# Mutations in a minibinder modeled against a bacterial acylphosphatase

A tryptophan, presented on a loop, was the most distinctive residue of the site on this bacterial acylphosphatase. Beside it lay a helix rich in charged side chains, a strand and a tyrosine near the chain's end. The binder was a helical protein of 94 residues.

Target sequence: MADREAHVIVSGRVQGVWFRASTKEAADRVGARGWVRNLPDGRVEALIQGSEEQVRAVIDFMKVGPPGARVEDIQVVWKEPDQVYDSFSITYA

Starting binder sequence: MLEELKKAFKKAKEQAKKEGGYSEEFLETLEEIERELDKVSEENAEKAFELFYELAKKAMEKTPSGSEAVEDGIELILAFAKGEDFSELLKNFQ

Predicted starting complex, target first:
Amino acid sequence: MADREAHVIVSGRVQGVWFRASTKEAADRVGARGWVRNLPDGRVEALIQGSEEQVRAVIDFMKVGPPGARVEDIQVVWKEPDQVYDSFSITYA
Amino acid sequence: MLEELKKAFKKAKEQAKKEGGYSEEFLETLEEIERELDKVSEENAEKAFELFYELAKKAMEKTPSGSEAVEDGIELILAFAKGEDFSELLKNFQ
């Protein structure tokens, strides 16, 4: 019924290691929606929508990342969604 | 739109070759992607989606890291393979 939303930022060796593509794959696998992008300061940012279980599954993936990644920190803020996403995309804004 | 996709991916492949440091297996996977892209038309694109998804995954398995251009190139192929809009990403290859 009620979708959950999490805003996630990861730090460490997280760019240049397929993090965006791997996060999208994890999200697509569980049916989560939202987006992921690289930040100019070297971090990776995501907004994840879905059931609490779907959102947690993507967060759990992001705590580890793909094999080439080294996640040193993860920040998670849960909030109520105020817009709905149809899919999970990589963005480049 | 297909011609722009083909040109953009060729740029990513040539950049990877110029940078050096990628395994022969990774570079051959990029060559395979380019060869298969040359066979795609608007009439047959959807039939090729699974192949391109598998090839993109194969490329990612061959190296733990890549430059921005290489990551963008593979993400372009993943978007194509999912039938997703890749027009914003194409701007990165200007």
């Amino acid at each position: 019924m009620a979708d959950r939303e999490a805003h996630v930022i990861v730090s460490g060796r997280v760019q240049g290691v397929w993090f965006r593509a791997s996060t999208k794959e994890a999200a697509d696998r569980v049916g989560a929606r939202g987006w992921v992008r690289n930040l100019p300061d070297g971090r990776v940012e995501a907004l994840i929508q879905g059931s609490e279980e779907q959102v947690r599954a993507v967060i759990d993936f992001m705590k580890v990342g793909p094999p080439g990644a080294r996640v040193e920190d993860i920040q998670v803020v849960w909030k109520e969604p105020d817009q709905v996403y149809d899919s999970f995309s990589i963005t480049y804004a | 739109m297909l011609e722009e996709l083909k040109k953009a991916f060729k740029k990513a492949k040539e950049q990877a070759k110029k940078e050096g440091g990628y395994s022969e297996e990774f570079l051959e996977t990029l060559e395979e992607i380019e060869r298969e892209l040359d066979k795609v038309s608007e009439e047959n694109a959807e039939k090729a989606f699974e192949l391109f998804y598998e090839l993109a995954k194969k490329a990612m398995e061959k190296t733990p890291s890549g430059s921005e251009a290489v990551e963008d190139g593979i993400e372009l192929i993943l978007a194509f393979a999912k039938g997703e809009d890749f027009s914003e990403l194409l701007k990165n290859f200007q």

All structures and binding outcomes described here were computed, with no affinity measurement behind them. Each mutant was built on and compared with the current lead, initially the starting design, and its mutations were discarded unless it became the lead. All mutations were in the binder.

## 1. p.Glu75Ala and p.Glu84Gln

The modeled complex suggested that p.Glu75Ala with p.Glu84Gln greatly loosened binding. In helix 4, Glu75 had packed against target Arg20 and Ile90, formed a salt bridge with Arg20 and hydrogen-bonded to Tyr92; alanine only grazed Ile90. Loop residue 84 traded its salt bridge with target Lys24 for a hydrogen bond and packing against target Ser87. New contacts, from binder Asp72 to Tyr92 and binder Leu89 to Ile90, apparently could not offset two lost salt bridges.

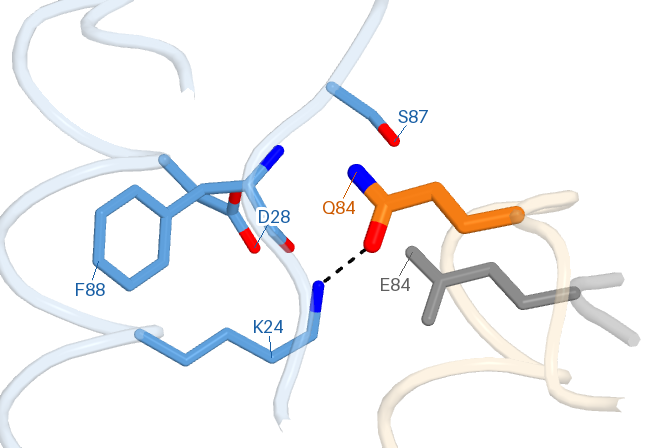
The p.Glu84Gln site, with the old side chain gray, the new one orange and target Lys24, Asp28, Ser87 and Phe88 blue. These views use one predicted model apiece and draw its polar contacts as dashes; the description keeps to bonds found in a majority of the models.

## 2. p.Leu89Met

Once p.Leu89Met was introduced, the predicted verdict was improved binding. Both side chains packed against target Tyr92 from helix 5, so the contacts did not explain the gain, although flexible methionine may have settled more easily against the ring. This mutant became the current lead.

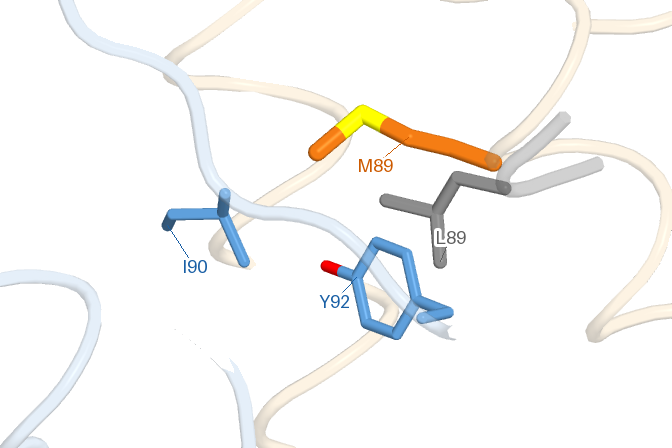
The p.Leu89Met site with target Ile90 and Tyr92.

## 3. p.Glu14Lys and p.Leu78Ile

The computed effect of p.Glu14Lys with p.Leu78Ile on binding was positive. Position 14, in helix 1, had no stable target contact before or after. In helix 4, Leu78 had only brushed target Ala21, whereas isoleucine packed against target Lys24, whose long hydrocarbon stem can suit a nonpolar neighbor. Binder Tyr53 lost its hydrogen bond to target Glu25. The new packing was a plausible cause, but neither mutation was tested alone. Both joined p.Leu89Met in the current lead.

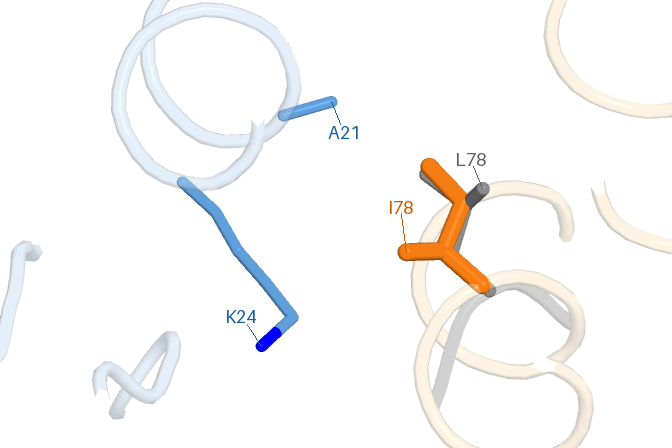
The p.Leu78Ile site with target Ala21 and Lys24.

## 4. p.Lys57Glu and p.Glu75Asp

With p.Lys57Glu and p.Glu75Asp, predicted binding weakened sharply. Lys57 in helix 3 had by then only fleeting contact with target Glu25, and glutamate put a like charge beside it. The shorter Asp75 kept the Arg20 salt bridge and Ile90 packing, but lost packing on Arg20 and the hydrogen bond to target Tyr92. Binder Ile78 and Met89 gained contacts with Ala21 and Ile90, respectively. Repulsion, reduced reach or both could have been responsible.

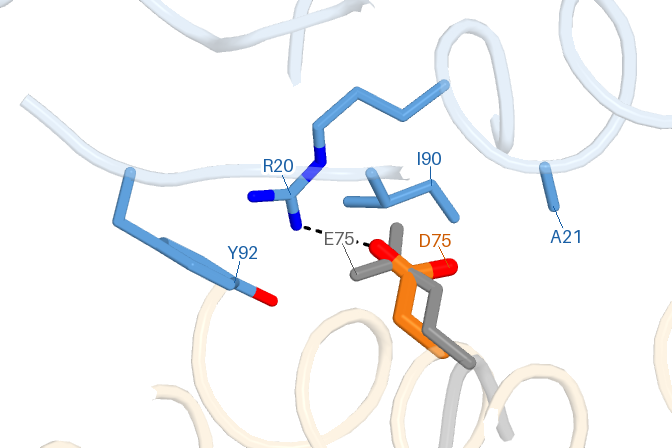
The p.Glu75Asp site with target Arg20, Ala21, Ile90 and Tyr92.

## 5. p.Met89Val

When p.Met89Val was introduced, modeled binding held roughly steady. Valine still packed against target Tyr92, while binder Glu88 gained packing on target Thr91 and Tyr92 and a hydrogen bond to the latter's backbone. These additions may have compensated for the smaller side chain. The current lead kept methionine.

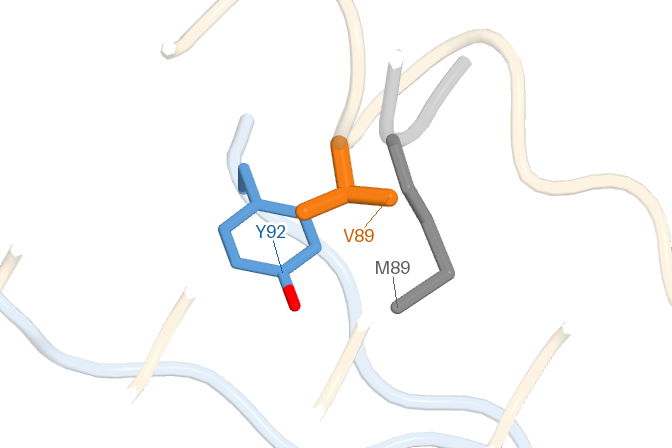
The p.Met89Val site with target Tyr92.

## 6. p.Met60Lys and p.Gly66Val

The model indicated that p.Met60Lys with p.Gly66Val loosened binding considerably. Met60 in helix 3 had packed against target Trp18 and Ala21; lysine retained only Trp18. Loop residue 66 kept its backbone hydrogen bond with target Gly16 and, as valine, also touched Trp18. However, binder Glu71 lost its packing on Gly16 and its hydrogen bonds to the Gly16 and Trp18 backbone. Binder Glu68 gained a salt bridge with Arg20, and binder Asp72 engaged target Tyr92. Added charge or bulk beside the tryptophan may have disturbed the fit.

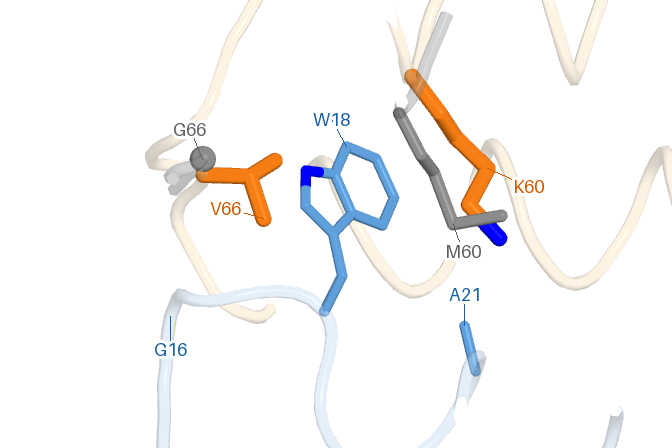
The p.Met60Lys and p.Gly66Val sites with target Gly16, Trp18 and Ala21.

## 7. p.Lys82His

For p.Lys82His, the computed verdict was severely impaired binding. Lys82 in helix 4 had formed a salt bridge with target Asp28. Histidine hydrogen-bonded to Asp28 and packed against target Lys24, and binder Glu84 no longer lay close to the like charge of Asp28. Because histidine is mostly uncharged at neutral pH, the result suggested that this position needed a full positive charge.

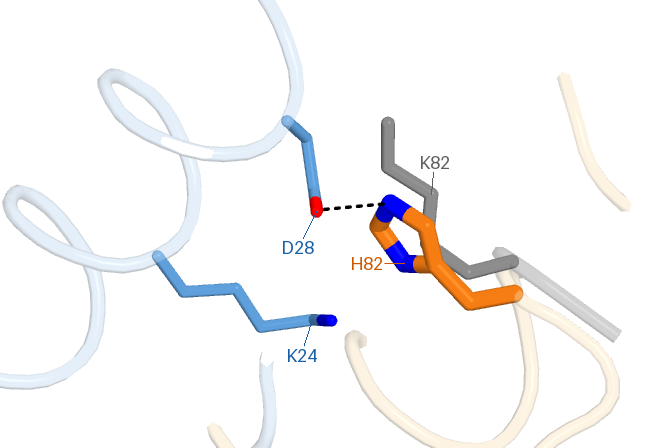
The p.Lys82His site with target Lys24 and Asp28.

## 8. p.Met60Ser

The predicted effect of p.Met60Ser on binding was strongly negative. The mutant could not be placed reliably on the target, so its contacts were unknown. Small, polar serine presumably could not replace the nonpolar surface that methionine had laid against target Trp18 and Ala21.

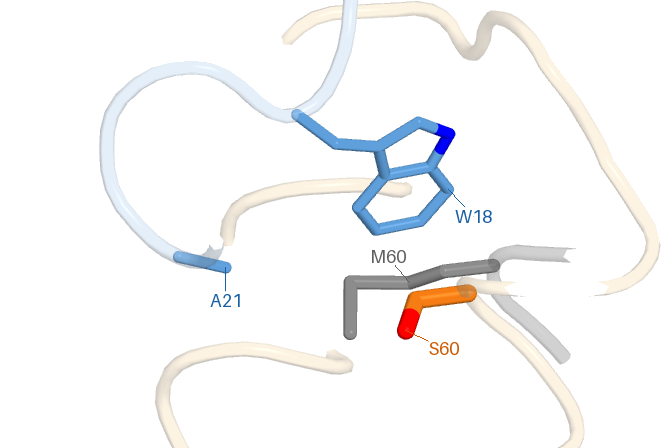
The p.Met60Ser site with target Trp18 and Ala21.

## 9. p.Glu84Met

With p.Glu84Met, computed binding weakened drastically, and no dependable binding arrangement emerged. Methionine could not reproduce the salt bridge from Glu84 to target Lys24. That pairing probably outweighed any repulsion from nearby target Asp28, consistent with mutant 1, which also lacked this charge.

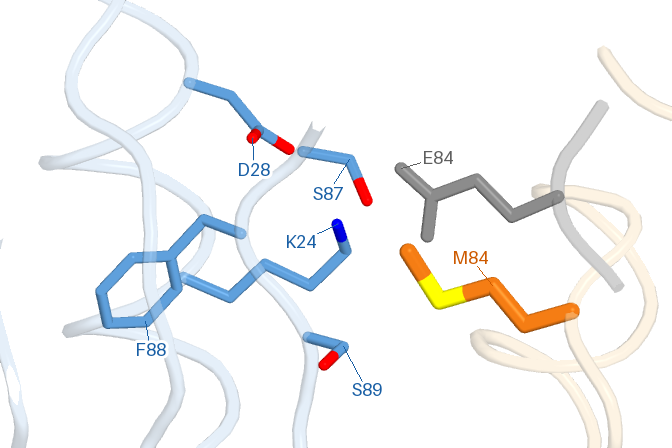
The p.Glu84Met site with target Lys24, Asp28, Ser87, Phe88 and Ser89.

## 10. p.Glu71Met

When p.Glu71Met entered the current lead, predicted binding declined steeply. Glu71 in helix 4 had packed against target Gly16 and Trp18, hydrogen-bonded to the backbone of both and formed a salt bridge with Arg20. Methionine packed against Gly16, Val17 and Trp18 but made none of the polar bonds. A carboxylate, able to accept backbone hydrogen bonds while pairing with arginine, appeared to suit this loop far better than packing alone.

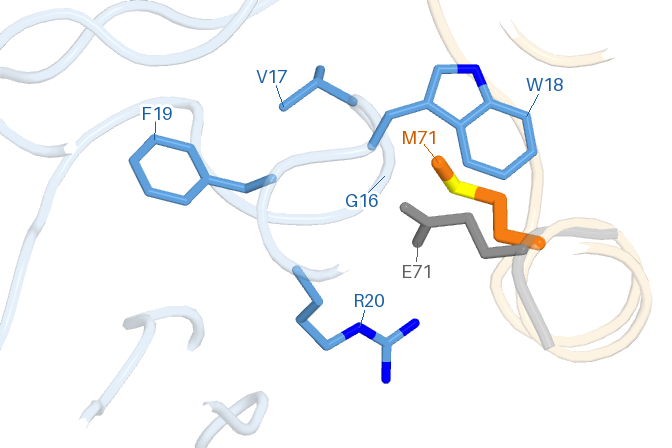
The p.Glu71Met site with target Gly16, Val17, Trp18, Phe19 and Arg20.

## 11. p.Met60Val

The modeled complex suggested that p.Met60Val loosened binding substantially. Valine still packed against target Trp18 but no longer reached Ala21. Taken with the serine and lysine mutants, this implied that position 60 needed both length and nonpolar character.

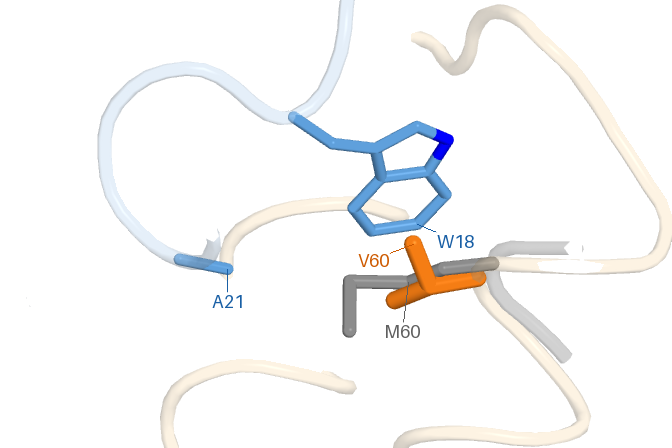
The p.Met60Val site with target Trp18 and Ala21.

## 12. p.Tyr53Lys and p.Asn92Phe

With p.Tyr53Lys and p.Asn92Phe in place, the predicted verdict was a large impairment of binding. Tyr53 in helix 3 had only skimmed target Glu25, and lysine made no lasting target contact despite its complementary charge. In helix 5, phenylalanine packed against target Tyr92, as binder Asn92 had done. These small contact changes did not account for the loss.

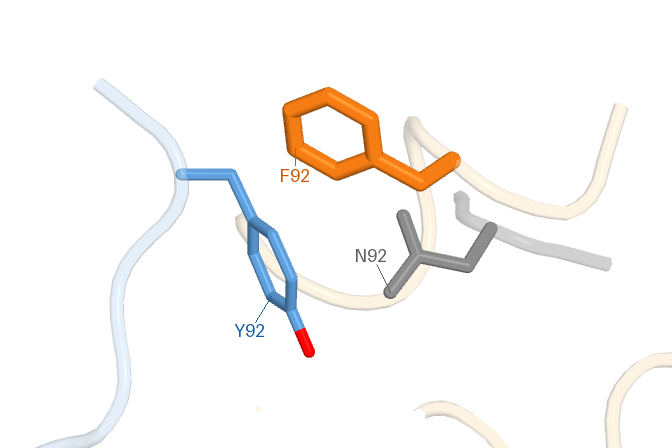
The p.Asn92Phe site with target Tyr92.

## 13. p.Asn92Tyr

The modeled effect of p.Asn92Tyr on binding was markedly negative. The new tyrosine kept the packing against target Tyr92 and added a hydrogen bond to its backbone, so the contacts offered no explanation. Together with mutant 12, the result hinted that an aromatic ring was poorly accommodated here.

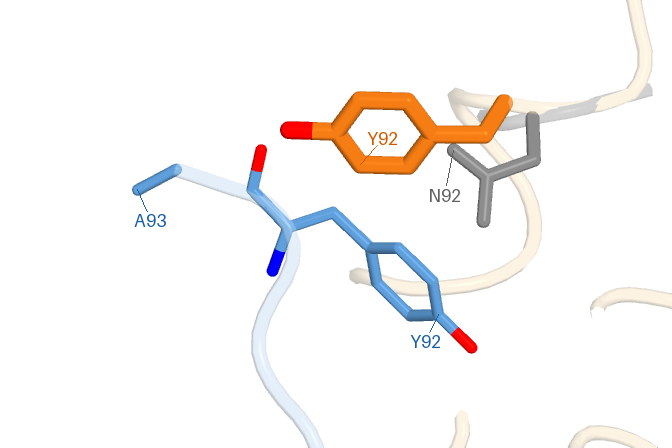
The p.Asn92Tyr site with target Tyr92 and Ala93.

## 14. p.Phe26His

With p.Phe26His, predicted binding weakened. Both rings packed against target Trp18 from helix 2, but contacts in a binder loop shifted. Thr63 lost its packing and backbone hydrogen bond with Trp18, and Gly66 its bond with target Gly16; binder Lys62 and Ser65 took over the respective hydrogen bonds. The smaller, more polar histidine may have supported the tryptophan less well.

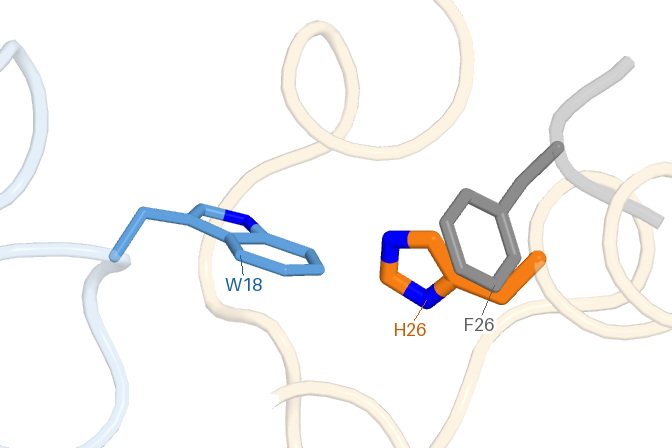
The p.Phe26His site with target Trp18.

## 15. p.Val70Tyr and p.Glu75Leu

When p.Val70Tyr and p.Glu75Leu were introduced into helix 4, computed binding fell heavily, and the complex could not be modeled with confidence. Tyrosine may have crowded target Trp18, against which Val70 had packed. Leucine could supply neither the salt bridge to target Arg20 nor the hydrogen bond to target Tyr92. Their separate contributions remained unresolved.

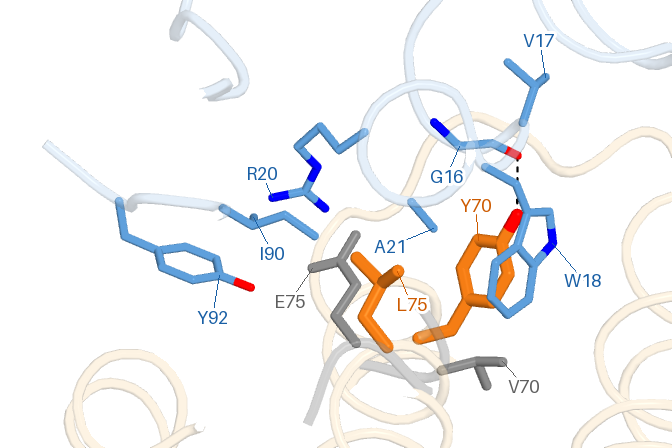
The p.Val70Tyr and p.Glu75Leu sites with target Gly16, Val17, Trp18, Arg20, Ala21, Ile90 and Tyr92.

## 16. p.Thr63Phe

The model indicated that p.Thr63Phe greatly loosened binding. The backbone of this loop residue still hydrogen-bonded to target Trp18, but the packing that threonine had provided disappeared. The larger ring probably could not fit where the compact side chain had sat.

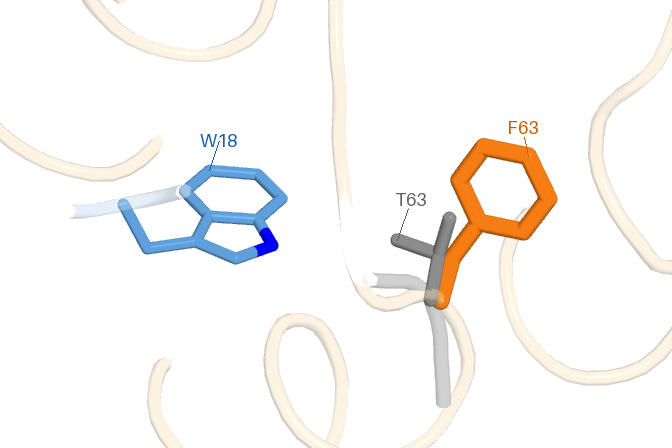
The p.Thr63Phe site with target Trp18.

## 17. p.Met89Phe

For p.Met89Phe, the predicted verdict was impaired binding. Phenylalanine kept the contact with target Tyr92 and added one with Ile90, which left the decline unexplained. A rigid ring may have fitted less well than methionine or valine.

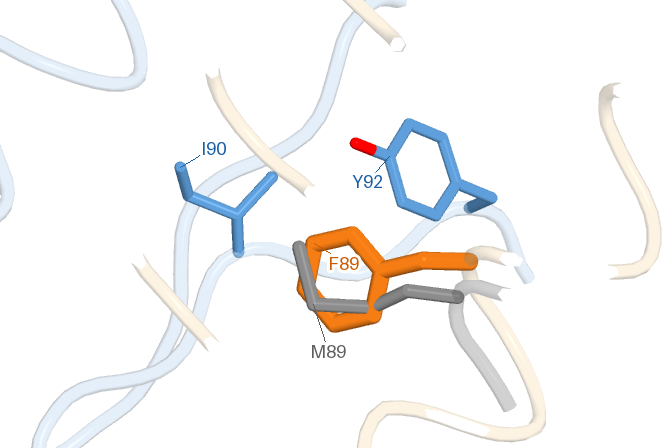
The p.Met89Phe site with target Ile90 and Tyr92.

## The final design and the preferences of the target

The best design overall was mutant 3, carrying p.Glu14Lys, p.Leu78Ile and p.Leu89Met. It was predicted to bind far better than the starting design, and its interface was modeled with confidence.

Final binder sequence: MLEELKKAFKKAKKQAKKEGGYSEEFLETLEEIERELDKVSEENAEKAFELFYELAKKAMEKTPSGSEAVEDGIELIIAFAKGEDFSEMLKNFQ

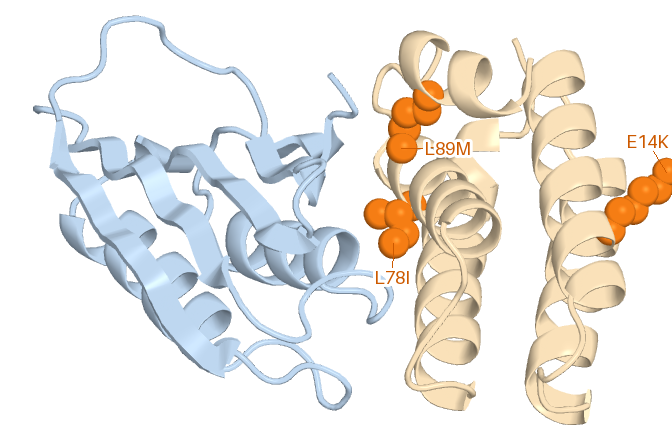
The final complex, with the target pale blue, the binder pale orange and the side chains that differ from the start as orange spheres.

The predictions favored a close nonpolar fit around target Trp18, formed by binder Phe26, Met60, Thr63, Val70 and Ile74. Position 60 did best with a long nonpolar side chain that also reached target Ala21, and position 63 with a compact one. Backbone hydrogen bonds from binder Thr63 and Gly66 helped hold the target loop.

They also favored matched charges: binder Glu71 for the loop backbone and Arg20, Glu84 for Lys24, and Lys82 for Asp28. Binder Asp72 and Glu75 also paired with Arg20, with Glu75 reaching Ile90 and Tyr92, although Glu75 was only ever replaced alongside another mutation. Ile78 against target Lys24 had similarly indirect support. Beside target Tyr92, methionine or valine suited binder position 89 and asparagine suited position 92.

The changes to avoid, according to the predictions, were neutralizing the charge at binder position 71, 82 or 84, shortening Met60, making the ring at 26 polar, and placing aromatic rings at 63, 89 or 92, even where they added contacts.